Mutations in a nanobody modelled against a Bradyrhizobium Ig-like protein

The starting design is a nanobody (VHH) modelled against an Ig-like domain-containing protein from Bradyrhizobium, where it rests its CDRs and part of its framework on a patch of strands and loops. All structures and changes in binding come from computation, not from experiment. Numbering runs sequentially along each chain, without an antibody scheme.

Target: MISTFTKTIGIVVFAGLVMAGPAAARSCIVPNIKTLDNQTVSGTMYVVSGKSCSIIVTSTRGPIFSARVVTPPSKGSVSINGNRVVYVARPGYIGDDRFVYARQGLDTINRPITRTIDVSVKVSDRL

Starting design: DVQLQASGGGSVQAGGSLRLSCVASQNISSFFLAGWYRQVPGSQRERVALILDDYTLYAGSVEGRFTISRDNAKNSIYLQMNNLKPEDSAVYYCRAARSGVYWGQGTQVTVSS

In silico complex, binder last:
């Protein structure tokens, strides 16, 4: 499809250009997770096999100093990368997985809080 | 193995309505994904509507006109298509997934101006 660039397997992907595909060919859907101070809440992640899916750890509800993996997944892998919790689905695996992560921070009056998310992962061949 | 049988396609004039049905050969209550996709010749199959557990999403081109639903008691997935446009003409495929992925045969929808 890309003309001259693909002939040399030019990796050249337009620098800084993000092509929004038709109907957003998605590999990652994370419905909004409403966290609660000092509680564990549930979250769900839908990801395509062999792809990565991340959850953004924002500071909109007070500062966050760290995030950590509390319980690693059994099928894929999870890591913390900057402000993202990144799950990588095992290539070829379709089914369920699970991990738990926690965010340490302060509330709006500077008291230490932890927000913990128990993530159910659903891995499919496409979304 | 789960088999999906799609039906309800046909020909309709623009502005008309159709309801697609997809009946599964097994209980689908454990499926986290139920959906409809469509394909015109020469293009890739595109997502139209999905149910992911309690979360629904639609392609922007059909939002407000199409409604996906599932009835676990009837092992069925539905697509109500209102205010149909010629651009909606395609083969429509139902899909369900849990640990495996299953597709129905296509049902043709043809919308004439």
């Amino acid at each position: 499809m890309i003309s001259t660039f693909t002939k040399t397997i030019g990796i050249v992907v337009f620098a800084g250009l993000v092509m929004a595909g038709p109907a957003a060919a998605r590999s990652c859907i994370v419905p909004n997770i409403k966290t609660l101070d000092n509680q564990t809440v549930s979250g769900t992640m839908y990801v395509v096999s062999g792809k990565s899916c991340s959850i953004i750890v924002t500071s909109t509800r007070g500062p966050i100093f760290s995030a950590r993996v509390v319980t690693p997944p059994s099928k894929g892998s999870v890591s913390i990368n900057g402000n993202r919790v990144v799950y990588v689905a095992r290539p070829g695996y379709i089914g369920d997985d699970r991990f738990v992560y926690a965010r340490q921070g302060l509330d709006t009056i500077n008291r230490p809080i932890t927000r913990t998310i128990d993530v159910s992962v659903k891995v499919s061949d496409r979304l | 193995d789960v088999q999906l049988q799609a039906s309800g396609g046909g020909s309709v004039q623009a502005g008309g309505s159709l309801r697609l049905s997809c009946v599964a050969s097994q209980n689908i209550s454990s499926f986290f994904l139920a959906g409809w996709y469509r394909q015109v010749p020469g293009s890739q199959r595109e997502r139209v509507a999905l149910i992911l557990d309690d979360y629904t999403l639609y392609a922007g081109s059909v939002e407000g006109r199409f409604t996906i639903s599932r009835d676990n008691a009837k092992n069925s997935i539905y697509l109500q298509m209102n205010n149909l446009k010629p651009e909606d003409s395609a083969v429509y495929y139902c899909r369900a997934a849990r640990s495996g992925v299953y597709w129905g045969q296509g049902t043709q929808v043809t919308v004439s101006s």

In CDR1, F32 lies against target Y46, K122 and S124. In CDR2, L52 and Y55 cover target I29 and P31 between them, and L50 meets target L127. The L52 backbone and D53 both hydrogen-bond to target Y46, and D53 forms a salt bridge with target K122. In CDR3, R95 forms a salt bridge with target D125 and hydrogen-bonds to target S124 and the R126 backbone, while V101 rests on target I94 and D125. Framework W103 lies against target R126, and framework R47 hydrogen-bonds to the target backbone at A23, A24 and L127. Mutated positions below always belong to the binder, and each design is built from and compared with the current lead, initially the starting design.

1. Changing L to A at position 33, L to M at 52, Y to E at 55 and S to G at 99 ranks far worse. No reliable pose emerges. L33 in CDR1 and S99 in CDR3 only graze the target, so the likelier cost is in CDR2, where L52 is reshaped and a charge replaces the ring covering target I29 and P31.

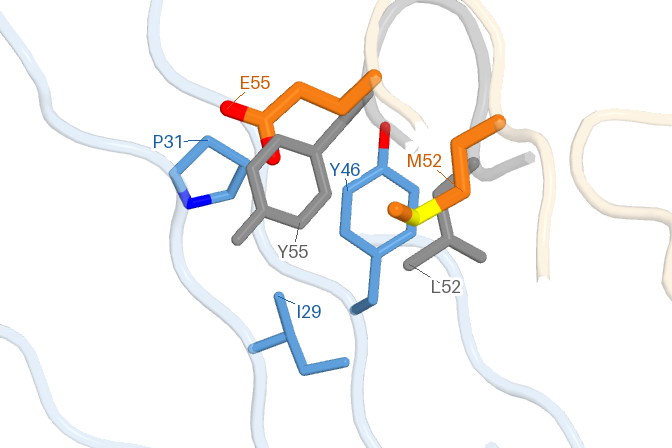
L to M at 52 and Y to E at 55, overlaid on the earlier pose near target I29, P31 and Y46, with old side chains gray, new ones orange and target residues blue. These views use one predicted model apiece and draw its polar contacts as dashes; the text counts only contacts that most of the models share.

2. With S to D at position 99, predicted affinity rises. Both residues only brush target I94 and G95 from CDR3, so the contacts do not explain the gain. This design becomes the current lead.

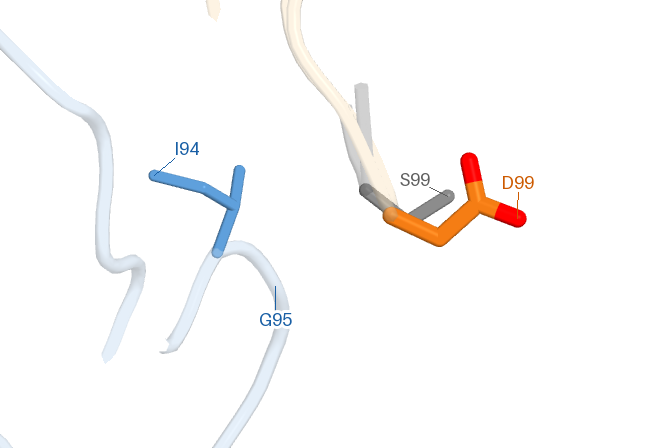
S to D at 99, beside target I94 and G95.

3. G to S at position 100 is predicted to be harmless, without being helpful. Either residue just skims target I94, suggesting room for a small side chain in this part of CDR3. The mutation is not kept.

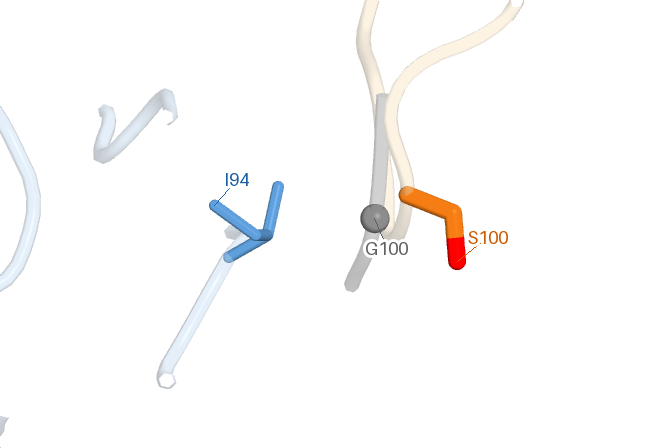
G to S at 100, beside target I94.

4. Combining L to E at position 57 with R to K at 98 ranks worse. In CDR2, E57 gains a salt bridge to target R26 but gives up the leucine's contact with target I29, and an exposed ion pair may be poor compensation for nonpolar packing. K98 stays as peripheral as R98, though its share of the loss is unknown.

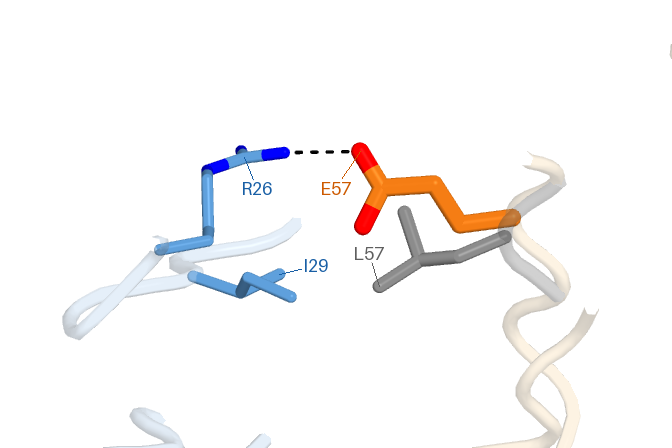
L to E at 57 near target R26 and I29, with the old binder overlaid on the new pose.

5. Predicted affinity falls with L to G at position 57, A to S at 97, D to G at 99 and G to I at 100. The pose shifts: I100 settles against target I94, and the G99 and V101 backbones hydrogen-bond to target D125. However, positions 57 and 97 lose touch with the target, and F32, Y37 and L50 lose their packing against target S124, R126 and L127, respectively. These losses apparently outweigh the gains.

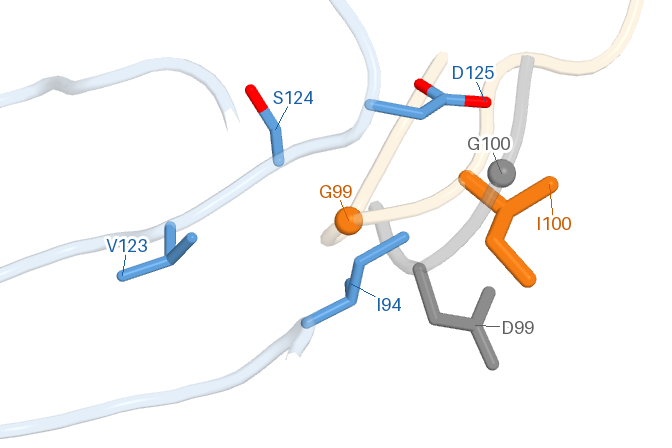
D to G at 99 and G to I at 100 near target I94 and D125, with the old binder overlaid on the new pose.

6. D to G at position 53, R to Q at 95, A to F at 97 and D to N at 99 are together predicted to be very harmful. The complex cannot be modelled with confidence. Glycine lacks the side chain that bonds to target Y46, and neutral glutamine cannot form a salt bridge with target D125. Phenylalanine may also crowd target S124.

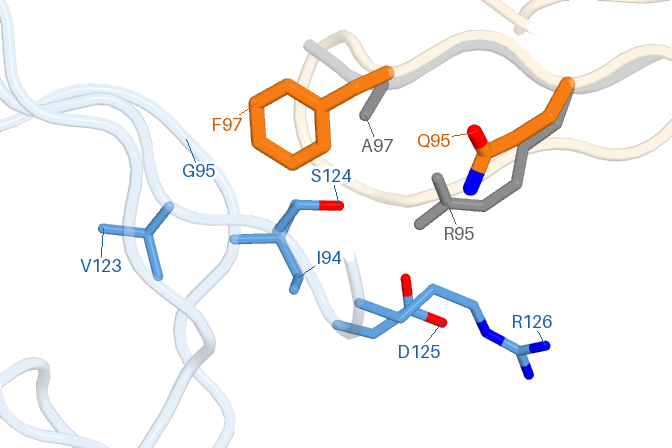
R to Q at 95 and A to F at 97, overlaid on the earlier pose near target S124, D125 and R126.

7. The pair L to V at position 52 and R to G at 98 ranks far worse. No dependable pose results. The shorter valine may fail to reproduce leucine's fit against target Y46, although glycine could also loosen CDR3, where R98 only grazes the target.

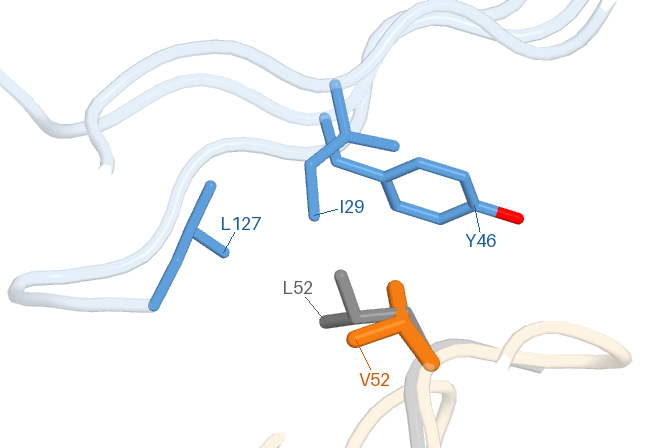
L to V at 52, near target I29, Y46 and L127.

8. With L to I at position 52, R to N at 98, D to G at 99 and G to R at 100, predicted affinity drops sharply. The binder's placement becomes uncertain. Isoleucine matches leucine in size but branches nearer the backbone, which may suit target Y46 poorly. The three CDR3 mutations near target I94 could equally contribute.

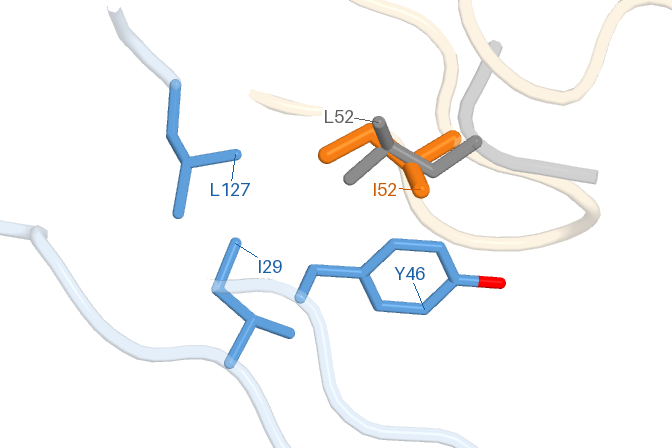
L to I at 52, near target I29, Y46 and L127.

9. Changing L to Y at position 52, R to N at 95, A to L at 97 and V to T at 101 ranks far worse. Again there is no trustworthy pose. The design puts a bulky ring by target Y46, removes the charge that pairs with target D125, enlarges the residue by target S124 and adds a hydroxyl near target I94. Their effects cannot be separated.

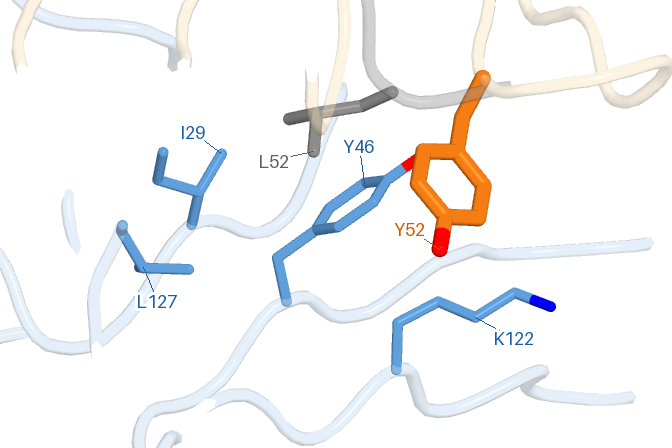
L to Y at 52, near target I29, Y46, K122 and L127.

10. D to N at position 53 leaves predicted affinity about level. The amide keeps the hydrogen bond to target Y46, though not the packing, so this CDR2 contact seems not to need a charge. The current lead is unchanged.

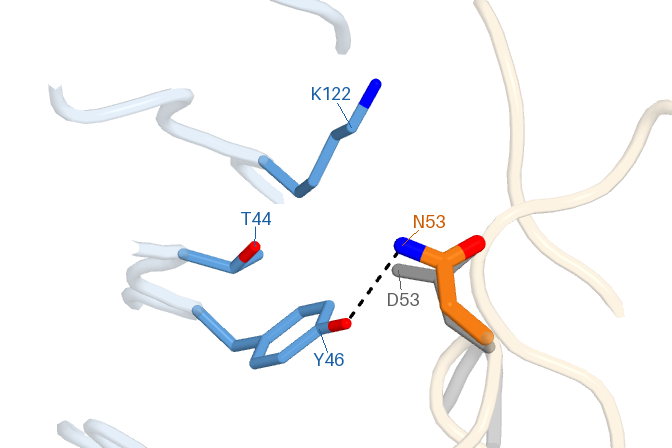
D to N at 53, near target T44, Y46 and K122.

11. T to I at position 56 with A to V at 97 ranks better. V97 in CDR3 sits against target S124, which alanine scarcely reached, while position 56 in CDR2 makes no consistent contact before or after. The added packing is the likelier cause, though the pair does not prove it. Both mutations enter the current lead.

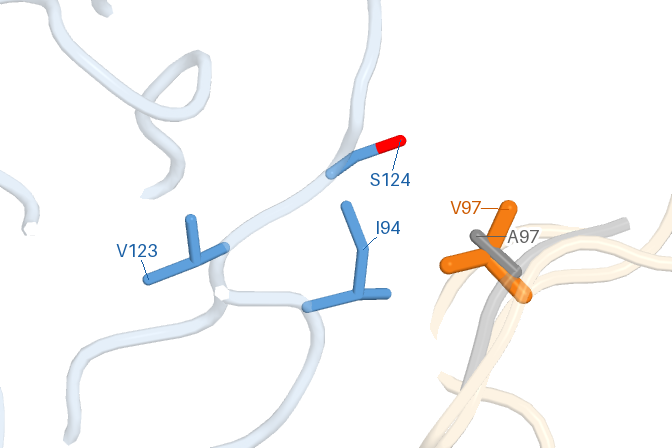
A to V at 97, near target I94, V123 and S124.

12. On this new background, D to N at position 53 ranks about the same. The hydrogen bond to target Y46 survives, while the packing against it and the salt bridge to target K122 go. New contacts from R47 to target L127 and from the L52 backbone to target Y46 may compensate. The mutation is not adopted here.

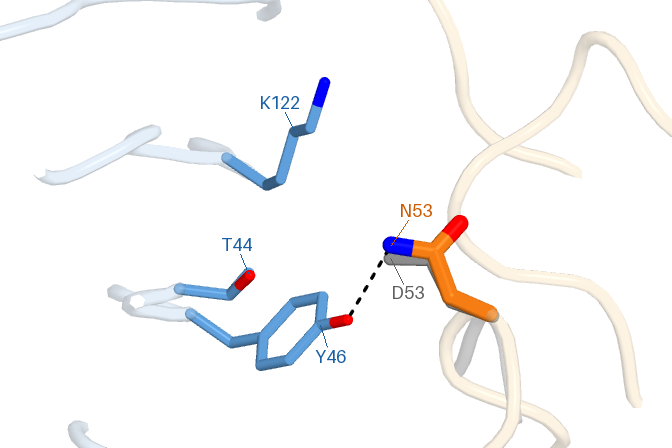
D to N at 53, shown with target T44, Y46 and K122.

13. Predicted affinity falls steeply with F to R at position 32, R to G at 98, D to S at 99 and V to H at 101. No convincing pose is found. F32 spans target Y46, K122, V123 and S124, and arginine would replace that flat ring with a positive charge beside the lysine. Histidine may also fit poorly where V101 meets target I94 and D125.

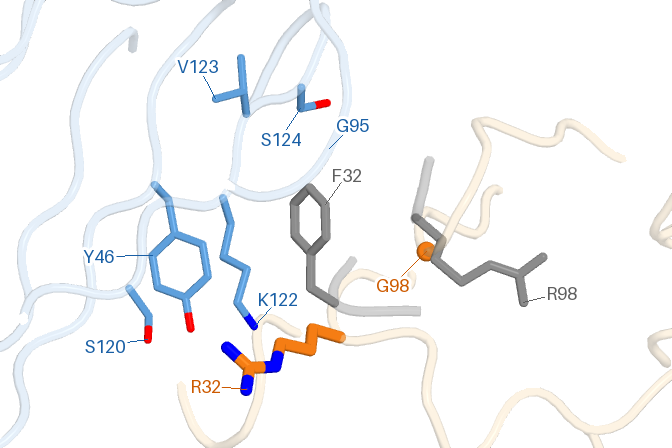
F to R at 32 and R to G at 98, overlaid on the earlier pose near target Y46, G95, K122 and S124.

14. L to N at position 52, D to N at 53, L to F at 57 and D to I at 99 are jointly predicted to be very harmful. The pose is left unresolved. N53 is tolerated alone, so suspicion falls on a polar residue replacing L52 against target Y46, added bulk near target R26 and I29, or the loss of D99.

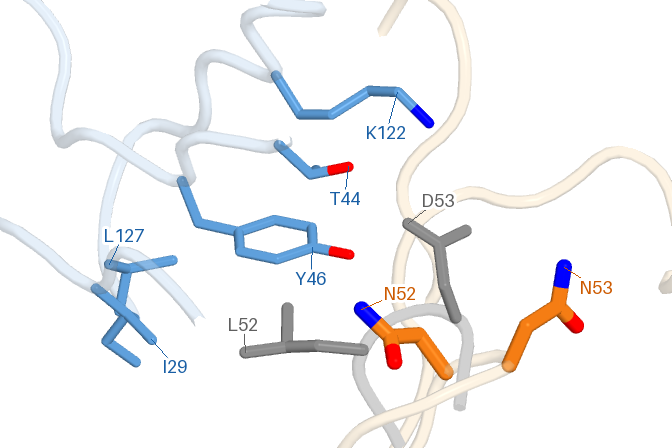
L to N at 52 and D to N at 53, overlaid on the earlier pose near target I29, Y46 and K122.

15. The set F to V at position 32, L to I at 50, L to F at 52 and R to K at 98 ranks far worse. It yields no reliable complex. The first three stay hydrophobic but reshape the surfaces meeting target Y46 and L127, which suggests that shape matters here as well as nonpolar character.

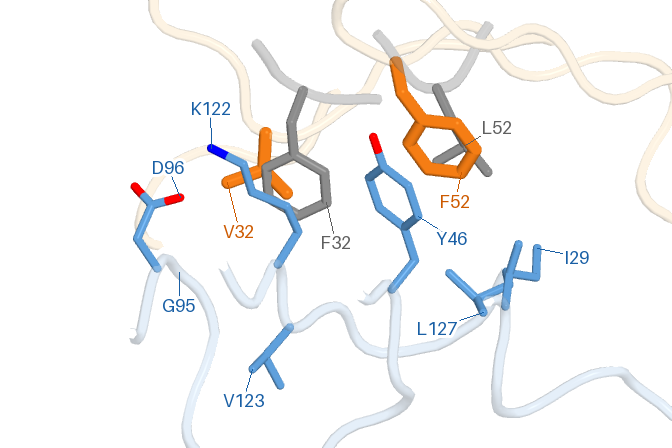
F to V at 32 and L to F at 52, near target I29, Y46, K122 and V123.

16. With Y to V at position 55 and V to F at 97, predicted affinity plunges. The binder has no well-defined placement. Valine may be too short to reach target I29 as Y55 does, and phenylalanine too large for the space by target S124.

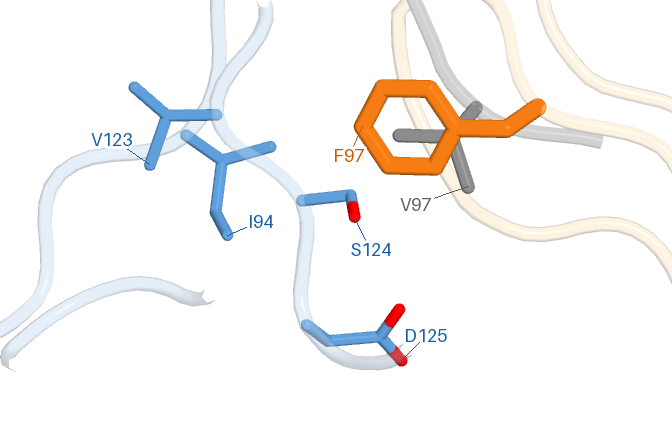
V to F at 97, near target I94, V123, S124 and D125.

17. D to N at position 53, L to V at 57, G to S at 100 and V to A at 101 are together predicted to be helpful. N53 keeps the hydrogen bond to target Y46 without the salt bridge, V57 and S100 remain peripheral, and A101 eases away from target I94 and D125. Meanwhile L52 gains contact with target I29 and a backbone hydrogen bond to target Y46, and Y55 reaches target P31. Better seating of CDR2 may explain the gain, but no single mutation can be credited. All four pass into the current lead.

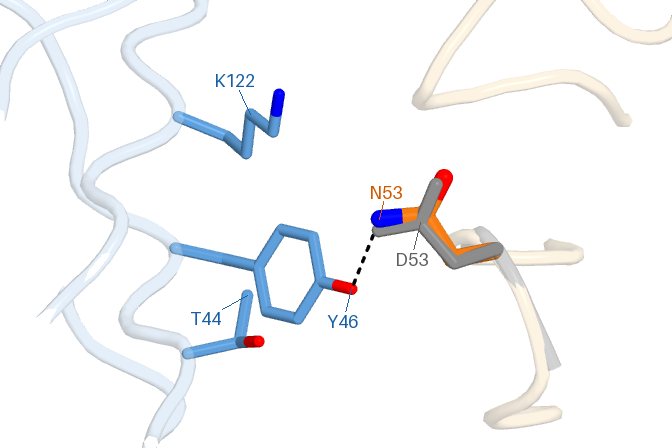
D to N at 53, beside target T44, Y46 and K122.

18. I to V at position 28 makes little difference to the ranking. This CDR1 position has no consistent target contact in either form, although V97 loses its packing against target S124 in the model. The mutation is not retained.

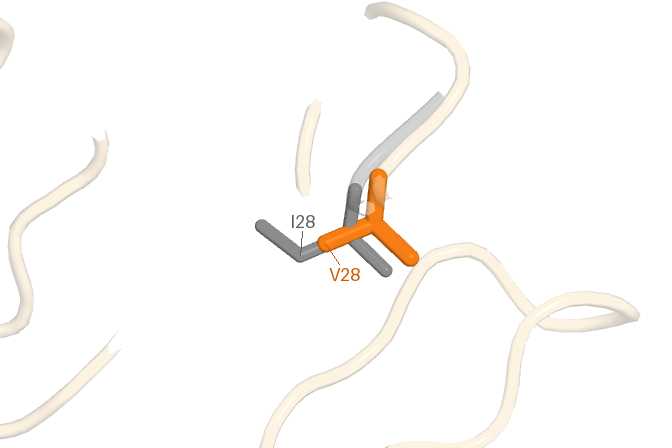
I to V at 28, with no target residue close enough to draw.

19. V to G at position 97 ranks worse. Glycine loses the contact with target S124, and F32 also comes away from target V123 and S124. This isolated mutation suggests that valine helps seat the binder on that strand, so V97 stays.

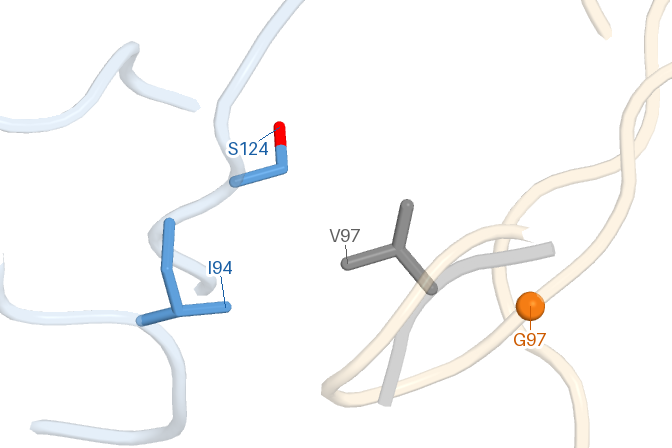
V to G at 97, near target I94 and S124.

The best overall is design 17, which ranks far better than the start and has a moderately confident predicted interface. It carries N53, I56, V57, V97, D99, S100 and A101.

Final design: DVQLQASGGGSVQAGGSLRLSCVASQNISSFFLAGWYRQVPGSQRERVALILNDYIVYAGSVEGRFTISRDNAKNSIYLQMNNLKPEDSAVYYCRAVRDSAYWGQGTQVTVSS

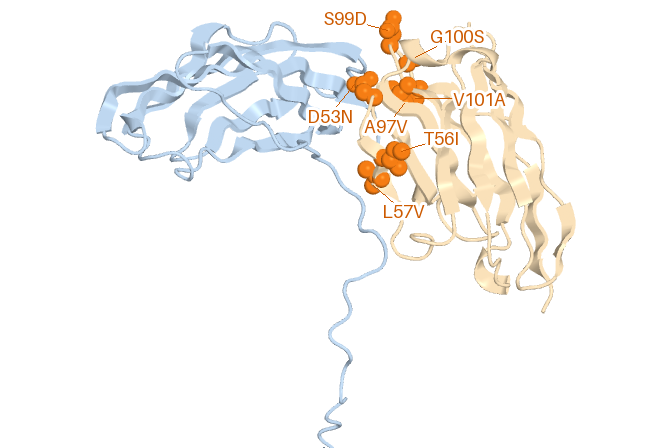
The final complex, with the target pale blue, the binder pale orange and side chains that differ from the start as orange spheres.

The predictions favor a binder that covers target Y46, I29, P31 and the stretch from K122 to L127 with closely fitting side chains. On the binder, that means an aromatic F32, leucines at 50 and 52, the ring of Y55, a positive R95 facing target D125, and Y37 and W103 against target R126. Position 53 needs a hydrogen-bonding partner for target Y46, and D or N serves. Position 97 does best with a compact hydrophobic residue such as valine. At the margin, aspartate is favored over serine at 99, and small residues are accepted at 100 and 101.

The predictions disfavor glycine at 97. They also argue against bulky residues there, trading nonpolar contact for a charge at 57, and replacing F32, L52, Y55 or R95, although those warnings all rest on designs with several mutations at once.